# Reading an Interface: A Minibinder Against a DUF99 Family Protein

The most distinctive feature of this binding site is an arginine standing on a target helix, with a glutamate one turn before it and leucines close by. A binder that settles here has to satisfy a positive charge, a negative charge and a greasy surface all at once. The target is a DUF99 family protein from an unclassified *Pyrobaculum*, and the binder is a minibinder of 63 residues. Both the structures and the binding outcomes discussed here are computed predictions; nothing has been measured.

Target sequence: MQTCIVAERYGNRCLGEYLGADIGGKILHKPNYGRELILRSIVHEVRPRCRLLLVVIDYETSRDARQLVDTHFDLRQVCEKVWIGVGKGKLAGVIAVVLDPHVEGFAERLGLNPGDKLKHEDACRHIRRELERNENAKYKFYECLQKLKSETKNLLARSA

Starting design: MTEAQKEADRQLAELEKGMNELQERLEKQGGDTEESKAALEAKRDKQRPKAIAALNKYLEDDS

The predicted pose of the binder on its target:
């Protein structure tokens, strides 16, 4: 039984693919899931097939959107404006990786200029290309990715 | 099905439709999408608080 990853649109999926490659996780999604649909329905559909379920979602900017995540996950920060935590209640057994405010902001902090490309199906190809040609961004990305992988493994060891 | 579950499902269906419209516009790309992109984003921004409120109620309902 495997680790499953569900992510918002294509940019978040790209981070999920990088994280999944190391921990043996598989991306399970249809392309255009929004955060709210994931948390209401999709996690319950996929949870029974998974030893662990990660969701890669945006924090967003509005107060109510951020409070949704704060209320239902026990988050801790692992990188600059990147959070991870376990779900509560109906979301028990789900681990969230949360990008503040969104994956575009994450890319910008790496020094990338994503524009709207992270909202297209080619987003991961674009990100991989940008990381190959920008060593500072590559270093920052992999540094954060290692912290996420380590924390995911810690949470997995503590969750059932 | 509780009223909270029904309301969450209804609000999420509306939000999902708006997000699909936005995604469809983004995939077509072009300079002519900036105004209609903004309108779709504004629609999403109006729909999302309702969906969030309904989702919060659903998530808290059985605890």
């Amino acid at each position: 039984m495997q680790t499953c990853i569900v992510a918002e649109r294509y940019g978040n999926r790209c981070l999920g693919e990088y994280l999944g490659a190391d921990i043996g996780g598989k991306i399970l999604h249809k392309p255009n899931y929004g955060r709210e649909l994931i948390l209401r329905s999709i996690v319950h559909e996929v949870r029974p097939r998974c030893r662990l379920l990660l969701v890669v979602i945006d924090y967003e900017t509005s107060r109510d959107a951020r409070q949704l995540v704060d209320t239902h996950f026990d988050l801790r920060q692992v990188c600059e404006k990147v959070w991870i935590g376990v779900g509560k209640g109906k979301l028990a057994g789900v681990i969230a990786v949360v990008l503040d405010p969104h994956v575009e902001g994450f890319a910008e902090r790496l020094g990338l200029n994503p524009g709207d490309k992270l909202k297209h199906e080619d987003a991961c190809r674009h990100i991989r290309r940008e990381l190959e040609r920008n060593e500072n961004a590559k270093y920052k990305f992999y540094e954060c990715l290692q912290k996420l992988k380590s924390e995911t493994k810690n949470l997995l060891a503590r969750s059932a | 099905m509780t009223e909270a579950q029904k309301e969450a499902d209804r609000q999420l269906a509306e939000l999902e439709k708006g997000m699909n419209e936005l995604q469809e516009r983004l995939e077509k790309q072009g300079g002519d999408t900036e105004e209609s992109k903004a309108a779709l984003e504004a629609k999403r921004d109006k729909q999302r608080p309702k969906a969030i409120a309904a989702l919060n109620k659903y998530l808290e309902d059985d605890s």

The arginine is the target's Arg40, and the glutamate is its Glu36. The starting design meets them with two helices. On helix 1, the binder's Asp9 forms a salt bridge with Arg40, while Leu12 packs against both Glu36 and Arg40. On helix 2, the binder's Arg48 pairs with the target's Glu36 and Glu60, Leu55 covers Glu36, Leu39, Arg40 and Leu68, and Tyr58 reaches Arg40, His44 and Lys90. Leu59 rests on the target's His72 and Leu91.

Each design below changes one or two residues of the current lead, which at first is the starting design. Before reading on from each heading, try to predict what the edit does.

## 1. Leu12 to Phe

The predicted binding outcome for Leu12 to Phe, set against the current lead, is a loss. Leu12 lies on helix 1 and packs on the target's Glu36 and Arg40. With phenylalanine, the model no longer settles on a reliable placement, so the new contacts are unknown. A likely reason is size: the aromatic ring is bulkier than the leucine it replaces. The lead keeps Leu12.

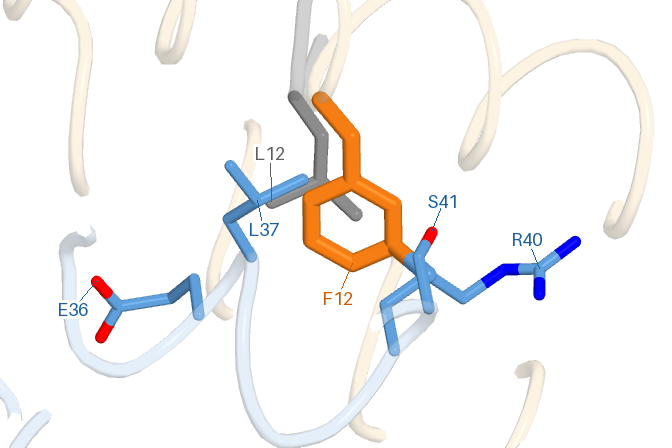
Leu12 to Phe, with the old side chain in gray, the new one in orange and the target's Glu36, Leu37, Arg40 and Ser41 in blue. Each close-up shows one of several predicted models, with close polar atoms joined by dashes; the description keeps to bonds found in a majority of the models.

## 2. Leu55 to Trp

If Leu55 becomes Trp, binding to the target is predicted to be far poorer. Leu55 sits on helix 2 and touches the target's Glu36, Leu39, Arg40 and Leu68, a mix of charged and greasy neighbors. The tryptophan version has no dependable pose. Perhaps this already well-filled spot cannot take so large a side chain. Leu55 stays in the lead.

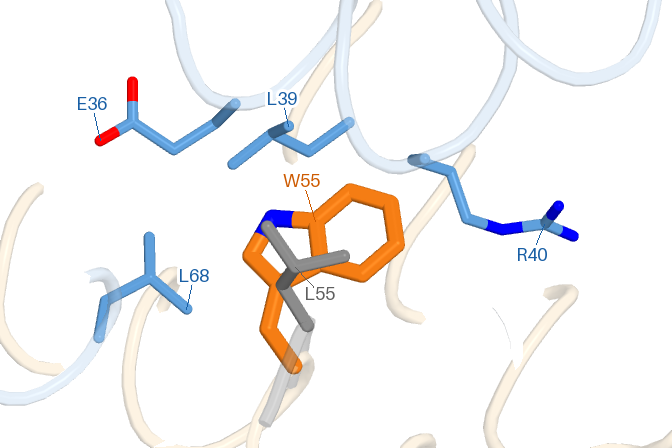
Leu55 to Trp, laid onto the earlier design's pose, with the target's Glu36, Leu39, Arg40 and Leu68.

## 3. Glu60 to Ala and Asp62 to Arg

The engagement of the Glu60 to Ala, Asp62 to Arg variant with the target likely fades. Both residues lie in the binder's tail, after helix 2. In the current lead, the binder's Glu60 makes only slight contact with the target's Thr71 and His72, and Asp62 grazes Lys90. The variant's own pose is uncertain. One plausible factor is charge, since the new arginine would sit near the positive Lys90, but the two edits arrive together and cannot be separated. Neither is kept.

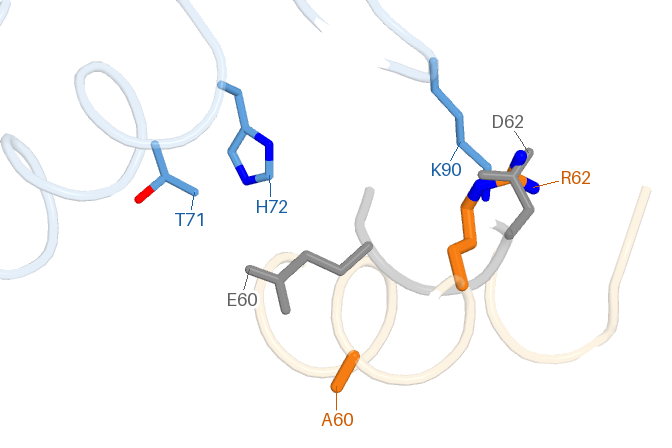
Glu60 to Ala and Asp62 to Arg, laid onto the earlier design's pose, with the target's Thr71, His72 and Lys90.

## 4. Asn20 to Ala

From what the model says, Asn20 to Ala likely has no real effect on binding. Asn20 is on helix 1, where it only brushes the target's Asn32. Alanine makes no lasting contact at all. Trading a marginal touch for none plausibly costs little. The current lead is unchanged and retains Asn20.

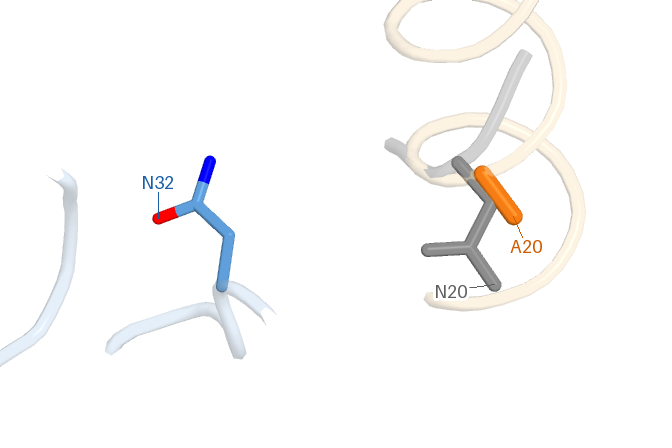
Asn20 to Ala, with the target's Asn32.

## 5. Leu26 to Tyr

The predicted binding outcome for Leu26 to Tyr, compared with the current lead, is a gain. Leu26, near the end of helix 1, packs on the target's Lys119, and its backbone hydrogen-bonds to His120. Tyrosine keeps the packing on Lys119 but loses the backbone bond. The listed contacts therefore do not explain the improvement; the larger aromatic surface beside the lysine may help. Tyr26 is carried forward, and this design becomes the current lead.

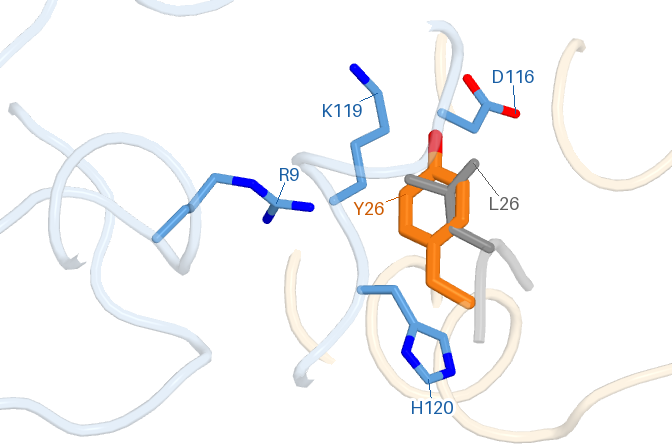
Leu26 to Tyr, with the target's Arg9, Asp116, Lys119 and His120.

## 6. Ala8 to Glu and Gln23 to Arg

If Ala8 becomes Glu and Gln23 becomes Arg, binding is likely to be far poorer. Both positions are on helix 1. Ala8 lightly touches the target's Arg40, and Gln23 lightly touches Tyr10 and Lys119. No trustworthy pose emerges for the variant. Arginine at position 23 would bring a positive charge near Lys119, a possible source of repulsion, though the pair of edits hides which one matters. Both are dropped.

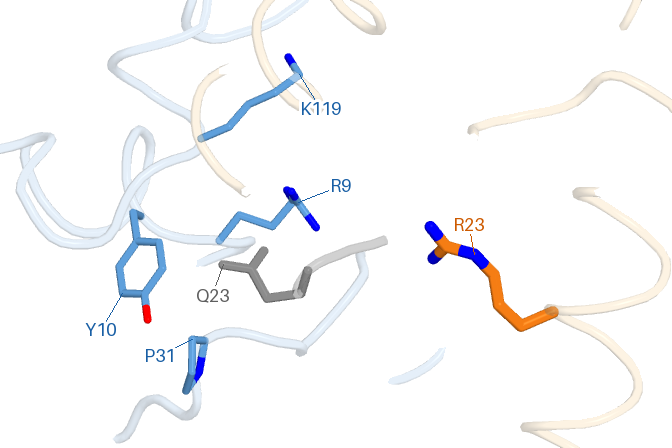
Gln23 to Arg, laid onto the earlier design's pose, with the target's Arg9, Tyr10, Pro31 and Lys119.

## 7. Tyr26 to Met and Tyr58 to Arg

The engagement of the Tyr26 to Met, Tyr58 to Arg variant with the target likely fades severely. Tyr26 packs on the target's Lys119 from helix 1. Tyr58, on helix 2, hydrogen-bonds to Arg40 and His44, packs on Arg40 and Lys90, and adds a backbone hydrogen bond to Lys90. The model gives no firm placement for the replacements. An arginine facing Arg40 and Lys90 probably suffers from like charge, but the share due to each edit is unknown. The lead keeps both tyrosines.

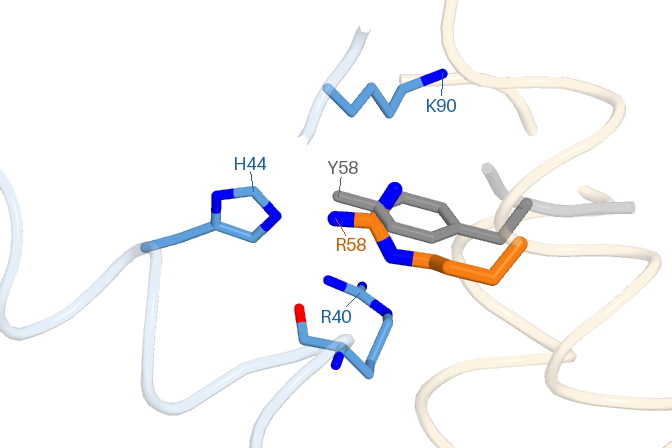
Tyr58 to Arg, laid onto the earlier design's pose, with the target's Arg40, His44 and Lys90.

## 8. Tyr58 to Phe and Glu60 to Met

From what the model says, Tyr58 to Phe with Glu60 to Met likely leaves binding about where it was. Phe58 gives up tyrosine's side-chain hydrogen bonds to the target's Arg40 and His44. It still packs on Arg40 and Lys90, adds Val43, and keeps the backbone bond to Lys90. In the binder's tail, Met60 touches His72 more lightly than Glu60 does, while Asn56 gains packing on Leu68. The retained aromatic ring may offset the lost polar contacts. Neither edit is adopted.

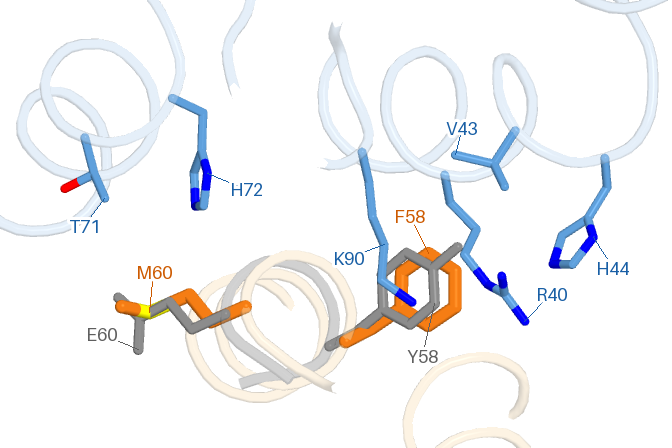
Tyr58 to Phe and Glu60 to Met, with the target's Arg40, Val43, His44, Thr71, His72 and Lys90.

## 9. Glu27 to Asp

The predicted binding outcome for Glu27 to Asp, against the current lead, is a wash. Glu27, toward the end of helix 1, hydrogen-bonds to the target's Tyr10. Aspartate carries the same charge on a shorter side chain, and it makes only faint contact with Tyr10, His120 and Glu121. Elsewhere, the binder's Tyr58 now packs on His44, which may help balance the loss. Glu27 remains in the lead.

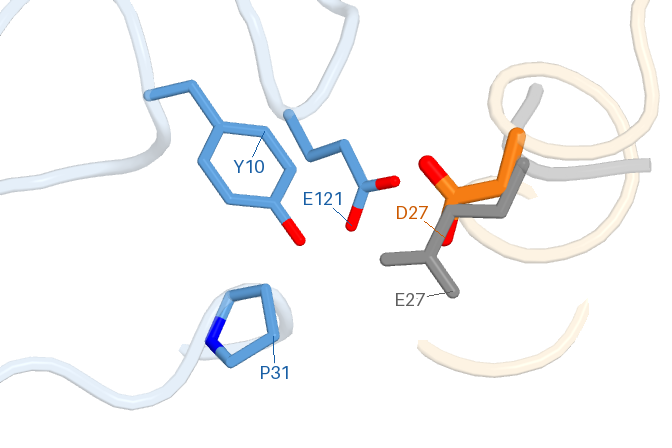
Glu27 to Asp, with the target's Tyr10, Pro31 and Glu121.

## 10. Ile52 to Ser

If Ile52 becomes Ser, binding is predicted to be comparable. Ile52 is a greasy helix 2 residue packed on the target's Glu36, Asp64, Ala65 and Leu68. Serine still packs on the last three and exchanges its packing on Glu36 for a hydrogen bond. Around it, the binder's Pro49 gains the target's Ser62, Ala53 gains Asp64 and Leu59 gains Lys90, while Leu55 loses Leu39. Serine's polarity suits the acidic neighbors, which may compensate for its smaller size. The lead retains Ile52.

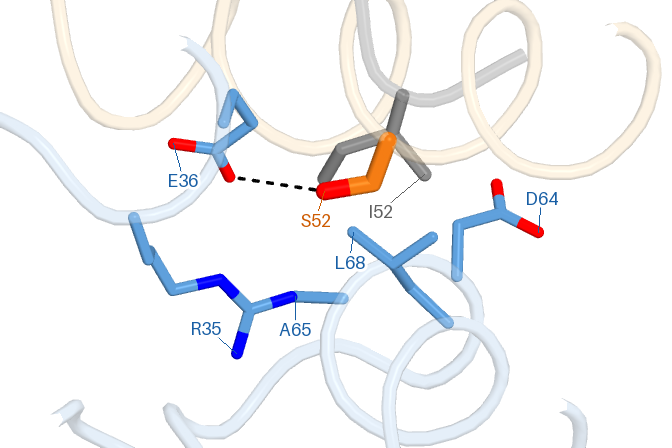
Ile52 to Ser, with the target's Arg35, Glu36, Asp64, Ala65 and Leu68.

## 11. Arg48 to Ala and Leu59 to Ile

The engagement of the Arg48 to Ala, Leu59 to Ile variant with the target likely fades sharply. Both residues are on helix 2. Arg48 forms salt bridges with the target's Glu8, Glu36 and Glu60, despite lying near the like-charged Arg35. Leu59 packs on His72 and Leu91. The variant lacks a reliable pose. Alanine cannot pair with those acids, which plausibly contributes, but the effect of isoleucine is not isolated. The lead keeps Arg48 and Leu59.

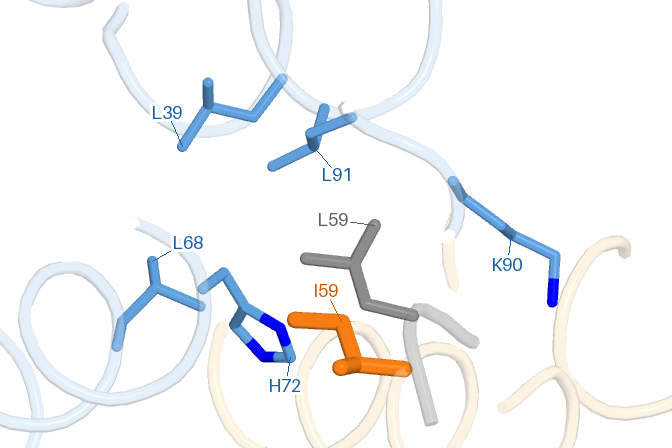
Leu59 to Ile, laid onto the earlier design's pose, with the target's Leu39, Leu68, His72, Lys90 and Leu91.

## 12. Leu12 to Trp

From what the model says, Leu12 to Trp likely diminishes binding by a large margin. In the current lead, this helix 1 leucine packs on the target's Glu36, Leu37 and Arg40. The tryptophan has no settled position in the model. Excess bulk is again a reasonable inference, and it agrees with the poorer prediction for phenylalanine at the same position. Leu12 stays.

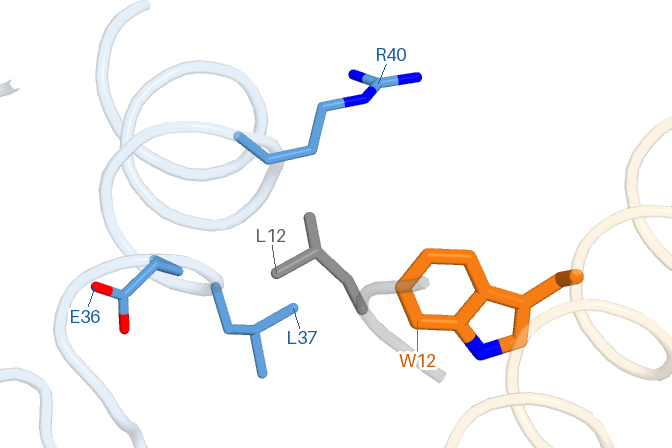
Leu12 to Trp, laid onto the earlier design's pose, with the target's Glu36, Leu37 and Arg40.

## 13. Glu41 to Ala

The predicted binding outcome for Glu41 to Ala, relative to the current lead, is a wash. Glu41 lies on helix 2 and has no lasting contact with the target; neither does the alanine. The binder's Tyr58 gains packing on His44, with no clear change in predicted binding. Removing a side chain that is not engaged plausibly costs little. The lead still carries Glu41.

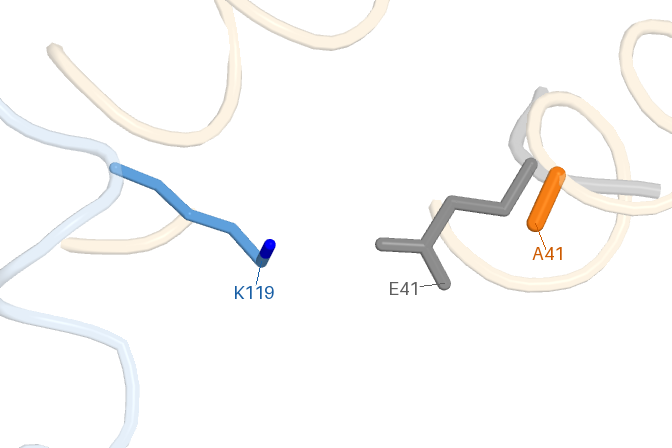
Glu41 to Ala, with the target's Lys119.

## 14. Leu55 to Ala

If Leu55 becomes Ala, binding is likely to be much better. This helix 2 leucine packs on the target's Glu36, Leu39, Arg40 and Leu68; alanine keeps only Glu36 and Leu68. The whole pose shifts, however. The binder's Met1 now packs on Lys90, and Glu16 gains a hydrogen bond to Tyr33 and a salt bridge with Arg40. In exchange, Leu12 loses Glu36, Tyr26 loses Lys119, and Arg48 loses its salt bridge with Glu36. The smaller side chain may relieve crowding and allow this rearrangement. Ala55 is carried forward in a new current lead.

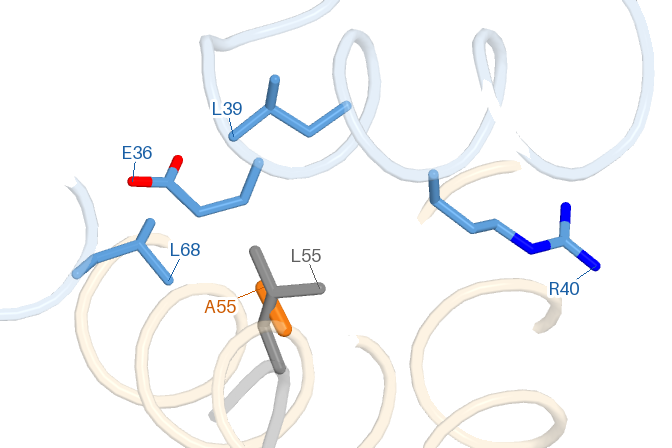
Leu55 to Ala, with the target's Glu36, Leu39, Arg40 and Leu68.

## 15. Leu15 to Met

The engagement of the Leu15 to Met variant with the target likely remains steady. Leu15, on helix 1, only skims the target's Leu37, and methionine does the same. Both side chains are nonpolar and of broadly similar size, so a small effect is unsurprising. The lead keeps Leu15.

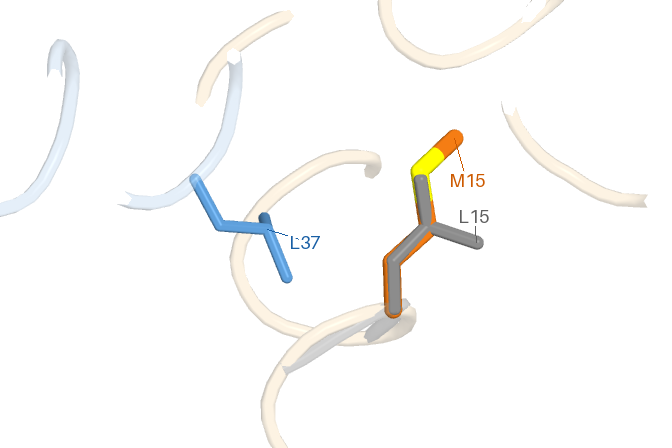
Leu15 to Met, with the target's Leu37.

## 16. Arg44 to Asn

From what the model says, Arg44 to Asn likely diminishes binding greatly. Arg44 is on helix 2 and packs on the target's Gly34, in the loop just before the helix that carries Arg40. No confident placement is available for the asparagine. It is shorter and uncharged, so it may fail to replace the arginine's reach, but one lost contact does not fully account for so large a drop. Arg44 stays in the lead.

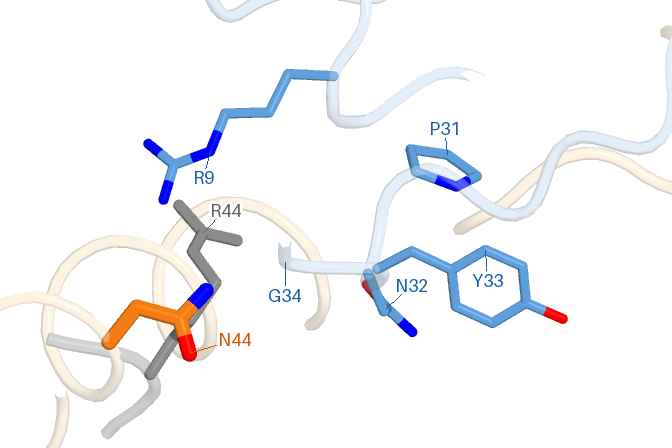
Arg44 to Asn, laid out with the target's Arg9, Pro31, Asn32, Tyr33 and Gly34.

## 17. Lys37 to Arg and Arg48 to Gln

The predicted binding outcome for Lys37 to Arg with Arg48 to Gln, judged against the current lead, is a gain. Both positions are on helix 2. Lys37 scarcely meets the target's His120, whereas Arg37 hydrogen-bonds to it. Arg48 has a salt bridge with the target's Glu60; Gln48 instead hydrogen-bonds to both Glu36 and Glu60 and packs on Glu36. Some contacts disappear: Ala55 and Asn56 leave Leu68, and the backbone of the binder's Glu60 releases Lys90. The new polar contacts may outweigh these losses, but the edits share any credit. Both are carried forward, giving a new current lead.

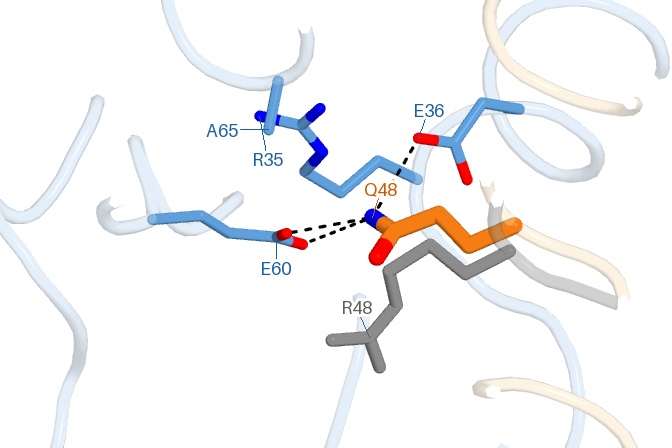
Arg48 to Gln, with the target's Arg35, Glu36, Glu60 and Ala65.

## 18. Leu15 to Glu and Glu60 to Phe

If Leu15 becomes Glu and the binder's Glu60 becomes Phe, binding is likely to be far poorer. Leu15, on helix 1, has a slight contact with the target's Leu37. Glu60, in the tail, has equally slight ones with His72 and Lys90. The model finds no dependable pose for the variant. A charged side chain is a poor match for Leu37, which may contribute, though phenylalanine's part cannot be separated. Neither edit is kept.

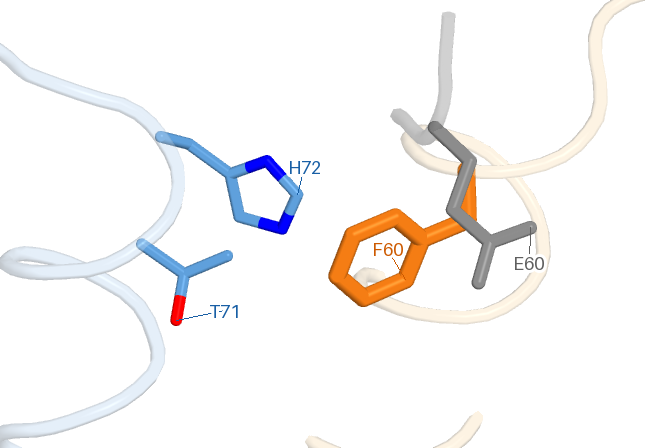
Glu60 to Phe, with the target's Thr71 and His72.

## The Final Design

The best design overall is the lead from design 17. It differs from the start by Leu26 to Tyr, Lys37 to Arg, Arg48 to Gln and Leu55 to Ala, and its predicted binding is far better than that of the start.

Final design: MTEAQKEADRQLAELEKGMNELQERYEKQGGDTEESRAALEAKRDKQQPKAIAAANKYLEDDS

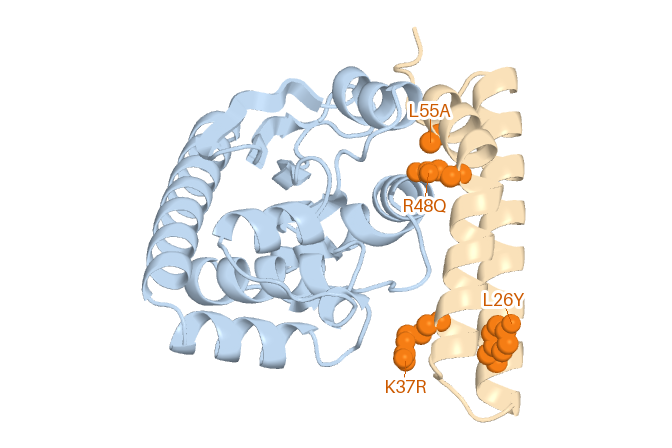
The whole final complex, with the target in pale blue, the binder in pale orange and the side chains that differ from the start as orange spheres.

## What This Target Wants from a Binder

The predictions favor a binder that answers the target's Arg40 with acid. In the final model, Asp9 and Glu16 on helix 1 both form salt bridges with it, although neither position is tested by an edit. Between them, position 12 favors leucine, which packs on Leu37 and Arg40; phenylalanine and tryptophan are both predicted to do worse.

On helix 2, position 55 favors a small side chain: alanine is far better than leucine, and tryptophan far worse. Position 48 faces the target's Glu36 and Glu60 and seems to want a polar group that can bond to them. Glutamine does so in the final design, but its benefit is not separated from that of Arg37, which reaches His120. Arg44 is worth keeping beside Tyr33 and Gly34, since asparagine is predicted to cost a great deal.

Position 58 appears to need an aromatic ring near Arg40. Phenylalanine is tolerated alongside a second edit, while arginine appears only in a losing pair. Leu59 covers Leu39, His72 and Leu91, and the one attempt to replace it also changes Arg48. Tyrosine at 26 is favored over leucine, though the final model shows no clear contact to explain why.

Other positions are more forgiving. Single edits at 15, 20, 27, 41 and 52 leave predicted binding about the same, so they offer room for other design goals. What the predictions advise against most clearly is bulk at positions 12 and 55. More tentatively, because those edits come in pairs, they also caution against new positive charge near Arg40, Lys90 or Lys119, and against a charge at position 15 beside Leu37.